# Reading an antibody interface with a carrier domain

The target is a carrier domain-containing protein from Actinomycetes.

Target sequence: MSAPVASAAAVTVADRVRVALRLQFGALVDPVGADDLLSDALGDRYDSLAALECVCRIESTFGIEVDFVEHDIRHHFSTLRLIAEFVAERLEDLAVLGGATDS

Starting antibody Fv, numbered sequentially along each chain: VH: EVQLQQSGTVLARPGTSVKMSCKASGYTSTGDFVHWVKQRPGQGLEWIGSIEPFNGITNYKQKFKGKAKLTAVTSASTAYMEVNSLTNEDSAVYYCTRTLFGGGEPYWGQGTLVTVSA VL: DIQMTQTTSSLSASLGDRVTIGCRASQDITNGVNWYQQKPDGAVRLLIYYASRLHSGVPSRFSGSGSGTHFSLTISNLEQEDIGTYFCHQYYSYPETFGSGTKLEIK

In silico complex, binder last:
Amino acid sequence: MSAPVASAAAVTVADRVRVALRLQFGALVDPVGADDLLSDALGDRYDSLAALECVCRIESTFGIEVDFVEHDIRHHFSTLRLIAEFVAERLEDLAVLGGATDS
Amino acid sequence: EVQLQQSGTVLARPGTSVKMSCKASGYTSTGDFVHWVKQRPGQGLEWIGSIEPFNGITNYKQKFKGKAKLTAVTSASTAYMEVNSLTNEDSAVYYCTRTLFGGGEPYWGQGTLVTVSA
Amino acid sequence: DIQMTQTTSSLSASLGDRVTIGCRASQDITNGVNWYQQKPDGAVRLLIYYASRLHSGVPSRFSGSGSGTHFSLTISNLEQEDIGTYFCHQYYSYPETFGSGTKLEIK
Repeated sequence: MSAPVASAAAVTVADRVRVALRLQFGALVDPVGADDLLSDALGDRYDSLAALECVCRIESTFGIEVDFVEHDIRHHFSTLRLIAEFVAERLEDLAVLGGATDS
Repeated sequence: EVQLQQSGTVLARPGTSVKMSCKASGYTSTGDFVHWVKQRPGQGLEWIGSIEPFNGITNYKQKFKGKAKLTAVTSASTAYMEVNSLTNEDSAVYYCTRTLFGGGEPYWGQGTLVTVSA
Repeated sequence: DIQMTQTTSSLSASLGDRVTIGCRASQDITNGVNWYQQKPDGAVRLLIYYASRLHSGVPSRFSGSGSGTHFSLTISNLEQEDIGTYFCHQYYSYPETFGSGTKLEIK
């Protein structure tokens, strides 16, 4: 008799964003609050190049493409919450534009 | 209520390997971040590396690359560390730590004593 | 690699005293510092994380301060159970590193 394995809660977009940033910035990300400015929390490690690397990592993680002309990346990538919200909106857009295949 | 249980004391001969475990209970282990720390007798604490159990991605302090191997079995909430080619310098207590996802508060295991003697 | 320096290797103090243990990072690490107590039996527990946040269940007589390069752990109203070695730990960047420790003895 196995103990009931509670169905793992679906890994949220916010959870996956935090994991992606941990790959770039390490354990420092763990105590960072969702609304903390990443530039404050990460200091010199979150310069313009690091932010661009973060965008690329998020694109790869979620299979999205970020349009720097249409979006204010400095705003959208300023906190963990804003990144998660941005990603969620991009994923919704892809689902709408790509059309759903009934299965 | 978070508890980390590490495997028991190991007596080993030089040139062999040891694999130790760190099992978590008392929380959901999705996305936790596991670190390993070495302490030689009478010495300070030395970070070995980390593993993200969700995806298996590891980071090692340079001196431990090829020396230590970190793995994890997410369904068992267990992380492992294997230390190979043991020498007297590997005699130490090895701690694991885990951080609840999004919490920032590392919890420590009780340590595994490894003694390497000819 | 970031060096964490605890220049005081041991302290001797009396019950009821206030002590402050310092830790200096070799570069700006923001608030990426934790403080741990290691008891004589080897058990390690978290006291302070993210420079100043008190870990759940740790008495409020422990406090952390500092940011950037200079960090302090303060223990007010020392009690017998405070015996042990105190370590600072940076996790700002890999490889993570620890201070060499400050051993606290109660007279």

Every structure here, and every verdict on binding, is computed rather than measured.

## CDR-H1 and the light-chain loops

Problem: Heavy F33, in CDR-H1, rests against target R22, G26 and A27. What does heavy F33A do?

Solution: The variant is predicted to bind much more weakly than the starting design, and cannot be placed reliably on the target. Glycine and alanine leave a shallow surface that suits a flat ring, and a methyl group probably cannot cover it.

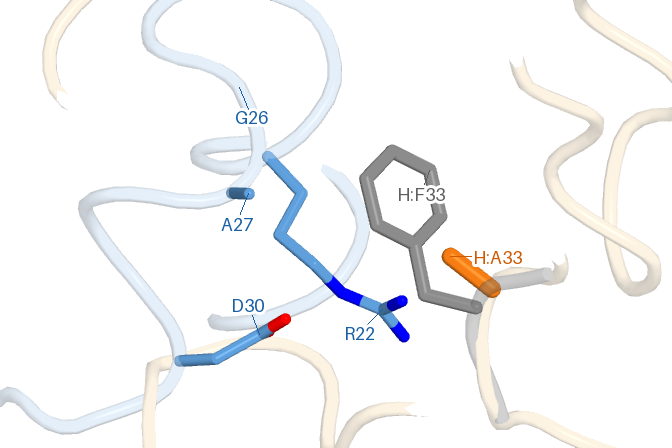
Heavy F33A, overlaid on the earlier pose, with the old side chain gray, the new one orange, and target R22, G26, A27 and D30 blue. Here and below, any dashes link polar atoms that lie close in one sampled model; the discussion ignores those that don't recur across predictions.

Problem: Light R53, in CDR-L2, hydrogen-bonds to the backbone of target P31, a loop residue. How does light R53Y fare?

Solution: Predicted affinity is far lower, with no dependable model of the complex. Tyrosine can donate a hydrogen bond too, but its rigid ring may not bring the donor to the carbonyl as flexible arginine does.

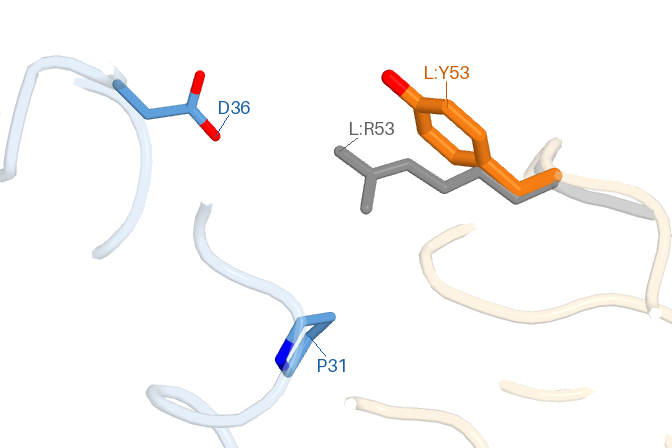
Light R53Y, overlaid on the earlier pose, near target P31 and D36.

Problem: What if light R53L puts an aliphatic side chain in place of that same partner of target P31?

Solution: This variant is also predicted to bind far worse, and its placement is uncertain. Leucine's side chain has no hydrogen-bond donor, which plausibly costs it the link to the target backbone.

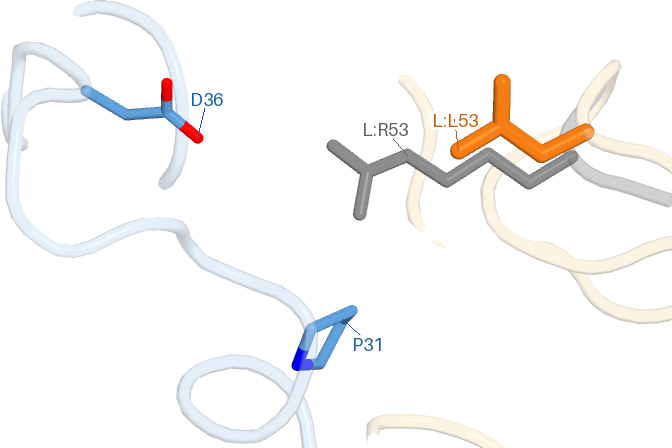
Light R53L, overlaid on the earlier pose, near target P31 and D36.

Problem: Light E96, in CDR-L3, only grazes target A27. What follows from light E96I?

Solution: Predicted affinity is much lower and no clear binding arrangement emerges, so the starting design remains the running best. So faint a contact does not explain the loss. Perhaps glutamate supports the surrounding loops, or branched isoleucine fits poorly among them.

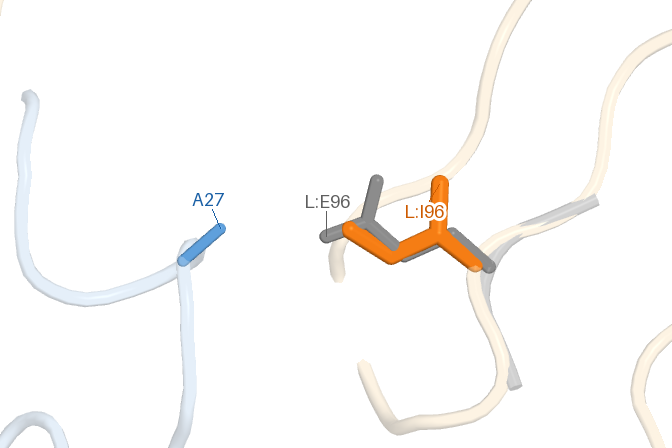
Light E96I, overlaid on the earlier pose, beside target A27.

## CDR-H2 and the CDR3 loops

Problem: Heavy N55, in CDR-H2, lightly brushes target L23. Heavy N55D keeps the shape and adds a negative charge. Which way does the prediction move?

Solution: The variant is predicted to bind more tightly and becomes the running best. Heavy D55 still only brushes target L23, but heavy E52 now leans on that leucine. The loop may settle differently, or the charge may complement nearby target R22, although the aspartate shows no salt bridge.

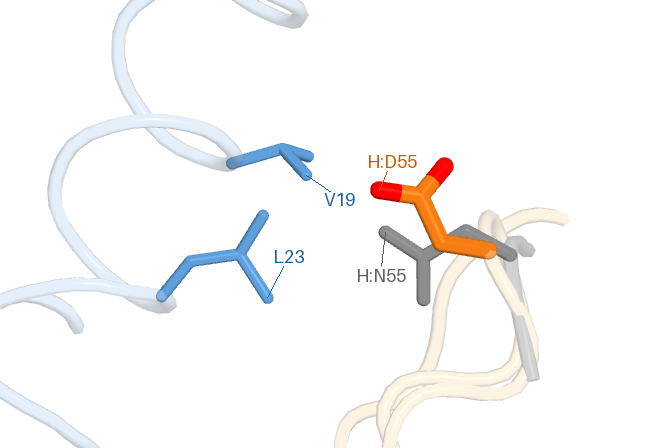
Heavy N55D beside target V19 and L23.

Problem: Heavy I57, in CDR-H2, lies against target L23, and heavy F101, in CDR-H3, against target D15 and V19. What comes of heavy I57F/F101K?

Solution: The pair is predicted to bind worse than the running best. Heavy F57 keeps the contact with target L23, while heavy K101 forms a salt bridge with target D15 but no longer covers V19. An exposed ion pair may not repay the lost nonpolar contact, though the replacements are not tested separately.

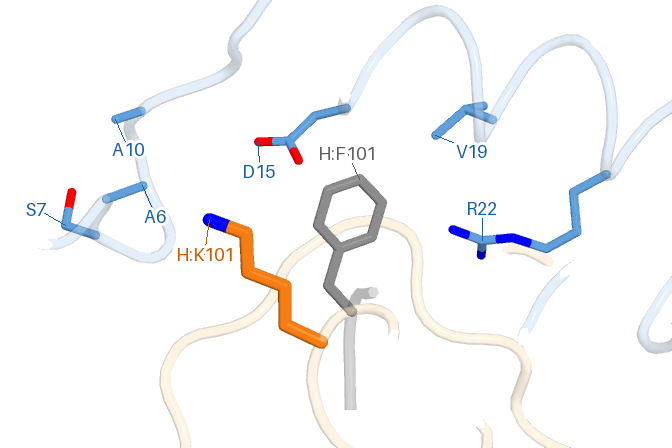
Heavy F101K with target residues including D15, V19 and R22.

Problem: Light Y94, in CDR-L3, makes marginal contact with target G26. How does light Y94L compare?

Solution: Predicted affinity is lower. The leucine finds no lasting contact with the target, suggesting that the longer, flatter tyrosine contributes even through a light touch.

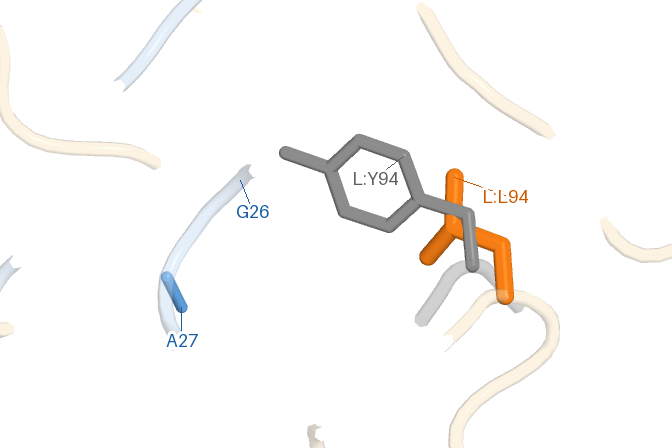
Light Y94L near target G26 and A27.

Problem: Heavy G104, in CDR-H3, skims target D30 and P31, as light Y94 skims target G26. What about heavy G104D/light Y94K?

Solution: The variant is predicted to bind far more weakly, with no trustworthy pose. An aspartate near target D30 could bring both repulsion and crowding, but losing the tyrosine may share the blame.

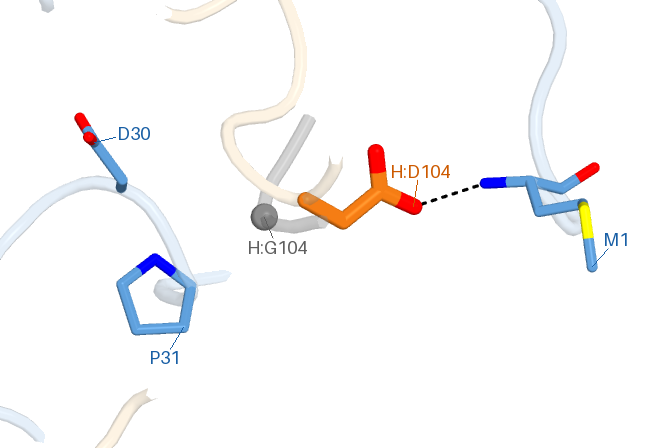
Heavy G104D with target M1, D30 and P31.

## CDR-H1 and the surroundings of target P31

Problem: Heavy T28, in CDR-H1, has no regular target partner, while light Y50, in CDR-L2, sits against target P31. What does heavy T28I/light Y50H do?

Solution: Predicted affinity is much lower, and the geometry of the complex is unresolved. Aromatic rings pair well with proline, and the smaller, more polar histidine may do so less effectively. Either replacement could be responsible, however.

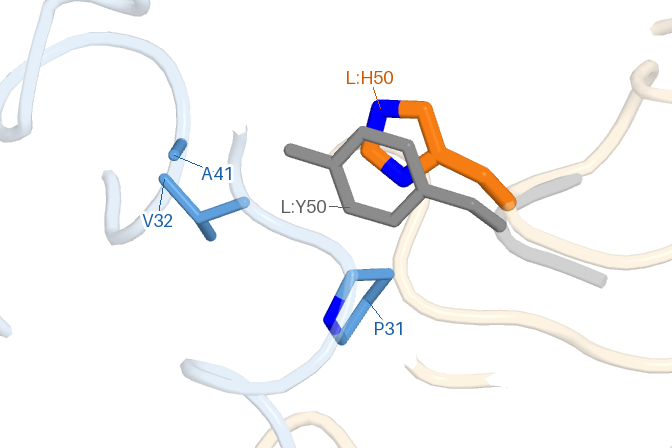
Light Y50H, overlaid on the earlier pose, near target P31, V32 and A41.

Problem: Return to heavy G104 and its slight contact with target D30 and P31. What happens with heavy G104L alone?

Solution: It is predicted to bind much worse, without a reliable placement. Since leucine is uncharged, the likely trouble is bulk, or a loop conformation that only glycine adopts easily.

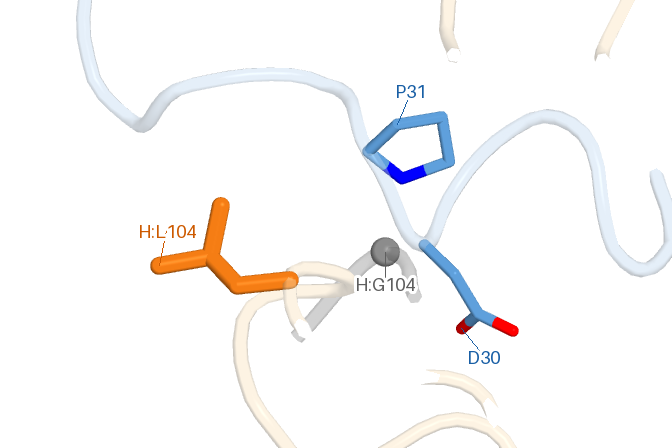
Heavy G104L, overlaid on the earlier pose, beside target D30 and P31.

Problem: Heavy G31, in CDR-H1, hydrogen-bonds through its backbone to target R22, and heavy I57 contacts target L23. How does heavy G31I/I57F fare?

Solution: Predicted affinity is higher, and both replacements join heavy N55D in the running best. Heavy I31 nestles against target V11, D15 and V19, and heavy F57 stays on target L23, while light Y92 loses its hydrogen bond to the backbone of target R45. Covering the valines with a nonpolar side chain is a plausible source of the gain, but neither replacement is isolated.

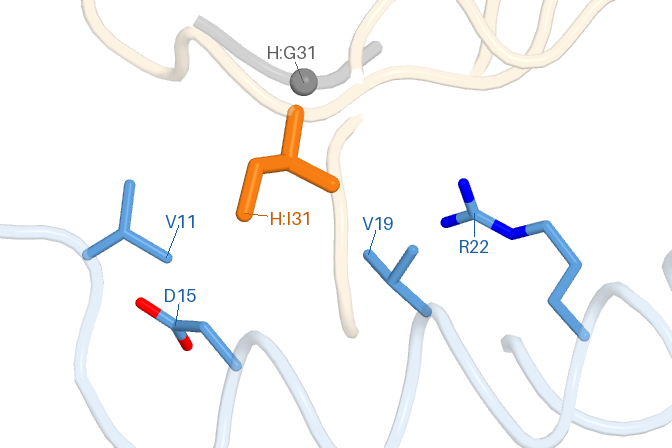
Heavy G31I with target V11, D15, V19 and R22.

Problem: Light R53 still bonds to the backbone of target P31. What is the effect of light R53N, which offers an amide as the donor?

Solution: The variant is predicted to bind far more weakly, and its pose is doubtful. Polarity alone seems insufficient, as asparagine lacks both the reach and the charge of arginine.

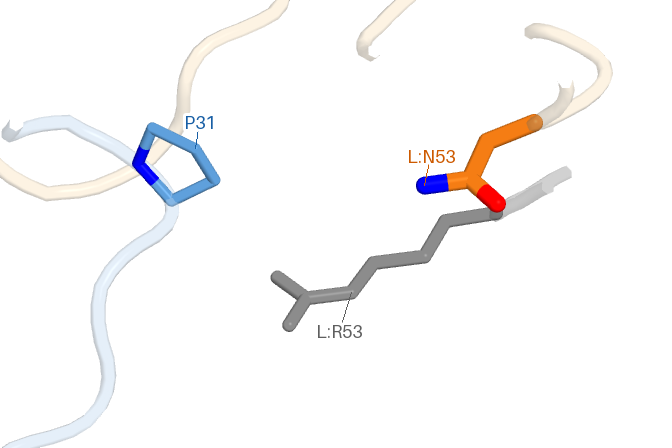
Light R53N near target P31.

Problem: Heavy T28 has no consistent target contact, and heavy D32, also in CDR-H1, just reaches target R22. What do the large rings of heavy T28W/D32Y bring?

Solution: Predicted affinity is lower. Heavy W28 meets target A8, but heavy Y32 finds no stable partner, and heavy E52 loses its packing against target R22. Disturbing the acidic surroundings of that arginine may cost more than a peripheral contact returns.

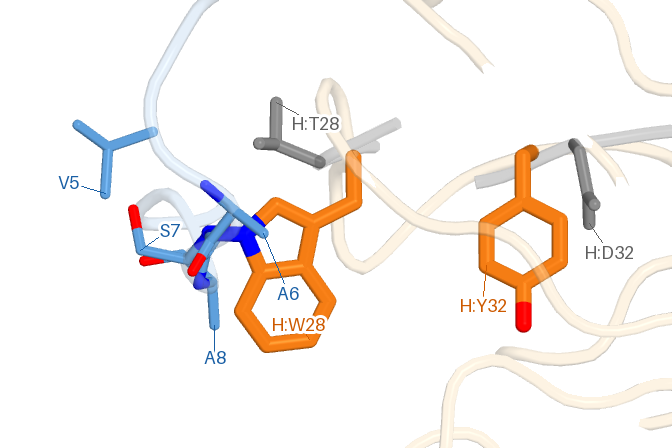
Heavy T28W/D32Y with target V5, A6, S7 and A8.

## CDR-H3 and its neighbouring loops

Problem: In the running best, heavy F101 lies across target D15, R18 and V19 on a helix. What does heavy F101P do?

Solution: The variant is predicted to bind better and becomes the running best. Heavy P101 tucks against target R18 and R22, and heavy G102 gains a backbone-to-backbone hydrogen bond with target D30. Proline restricts the backbone, so it may hold CDR-H3 in a shape suited to that bond.

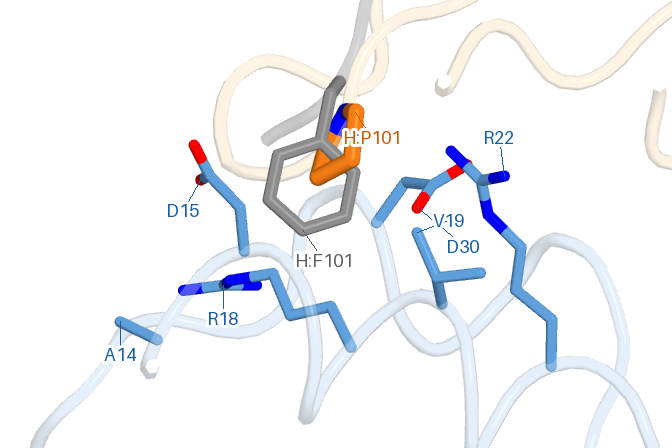
Heavy F101P with target residues including D15, R18, V19, R22 and D30.

Problem: Heavy T99, in CDR-H3, hydrogen-bonds to target D30, and light Y91, in CDR-L3, covers target A27, L28 and P31. What follows from heavy T99P/light Y91T?

Solution: Predicted affinity is far lower, and no convincing complex results. Proline lacks threonine's hydroxyl, and threonine is probably too small to cover the tyrosine's nonpolar patch. Their shares of the loss cannot be separated.

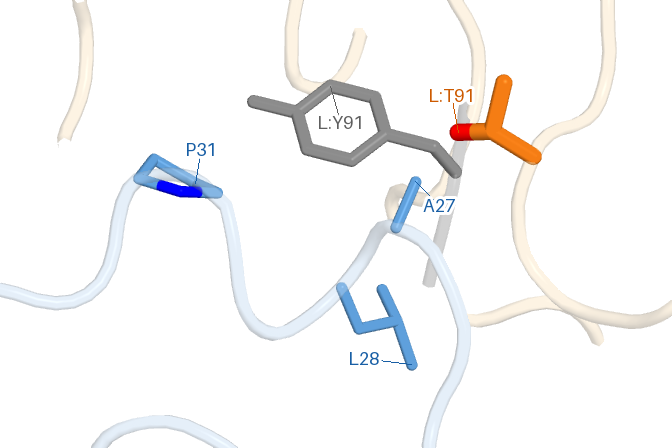
Light Y91T, overlaid on the earlier pose, near target A27, L28 and P31.

Problem: Heavy G104 remains at the fringe of target D30 and P31. How does a positive charge, through heavy G104R, affect matters?

Solution: The variant is predicted to bind much more weakly. The arginine makes no persistent target contact, even with the aspartate. Variants with acidic, nonpolar and basic residues here all fare poorly, suggesting a need for glycine's small size or flexibility.

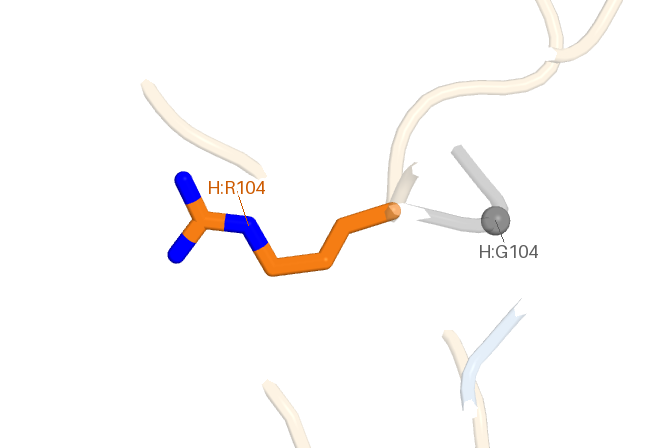
Heavy G104R, with the earlier binder overlaid on the new pose and no target residue close enough to draw.

Problem: Light R53I puts a beta-branched side chain where arginine bonds to the backbone of target P31. What is the result?

Solution: It is predicted to bind far worse, with no settled pose. Like leucine, isoleucine has no side-chain donor. Together, the replacements here suggest that arginine's combination of length, charge and hydrogen bonding matters.

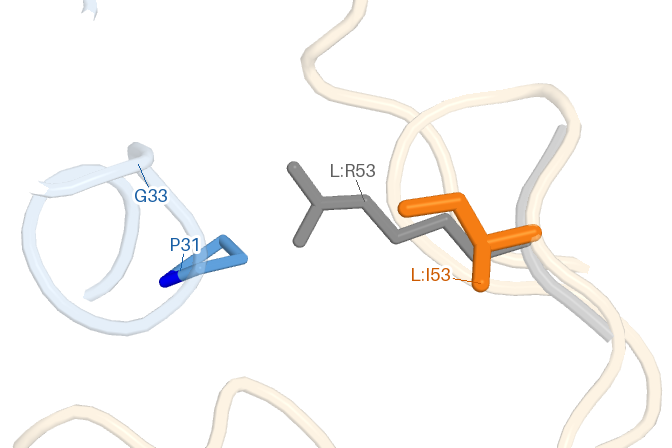
Light R53I, overlaid on the earlier pose, near target P31 and G33.

Problem: Heavy E52, in CDR-H2, lies against target R22 and forms a salt bridge with it, while heavy G102 shares a backbone hydrogen bond with target D30. What about heavy E52V/G102Y?

Solution: Predicted affinity is lower, so the running best stands. Heavy V52 only grazes target V19 and R22. Heavy Y102 rests on target R18, while heavy P101 loses its contacts with target R18 and R22. Heavy F54 now meets target V11, and heavy G103 takes over the backbone bond to target D30. These gains probably fail to offset the lost salt bridge and proline contacts, though neither replacement is tested alone.

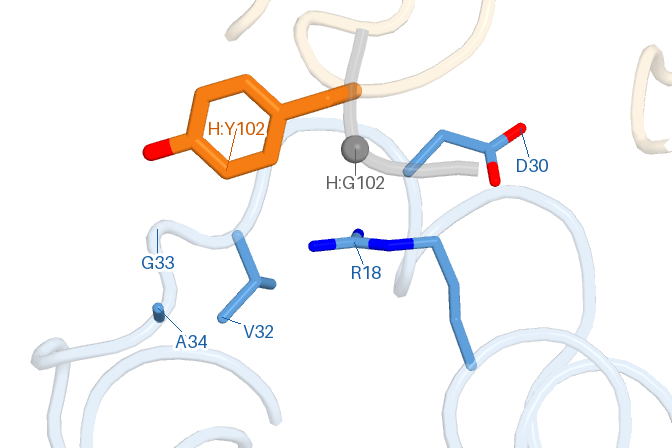
Heavy G102Y with target R18, D30, V32, G33 and A34.

## The whole interface

The overall best design carries heavy G31I/N55D/I57F/F101P with an unchanged light chain, and is predicted to bind much more tightly than the starting design.

Final sequences: VH: EVQLQQSGTVLARPGTSVKMSCKASGYTSTIDFVHWVKQRPGQGLEWIGSIEPFDGFTNYKQKFKGKAKLTAVTSASTAYMEVNSLTNEDSAVYYCTRTLPGGGEPYWGQGTLVTVSA VL: DIQMTQTTSSLSASLGDRVTIGCRASQDITNGVNWYQQKPDGAVRLLIYYASRLHSGVPSRFSGSGSGTHFSLTISNLEQEDIGTYFCHQYYSYPETFGSGTKLEIK

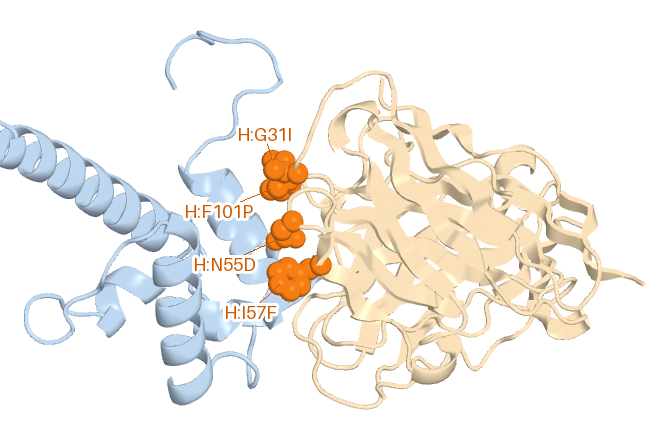
The final complex, with the target pale blue, the binder pale orange and the side chains that differ from the start as orange spheres.

Around target R22, the predictions favor an acid at heavy 52, an aromatic ring at heavy 33 and proline at heavy 101. They also favor aspartate at heavy 55 and, as a pair, nonpolar heavy I31 over target V11 and V19 and heavy F57 on target L23. Target D30 takes hydrogen bonds from heavy T99 and the backbone of heavy G102.

On the light chain, the modelled interface rests on the rings of Y50 and Y91 around target P31, with light R53 reaching that proline's backbone. Light Y92 and T30 add packing and hydrogen bonds along target A41, L42 and R45.

The predictions argue against shrinking heavy F33, replacing light R53, giving heavy G104 a side chain or removing the acids near target R22. They also favor keeping light Y94 and E96, however slight their contacts first appear.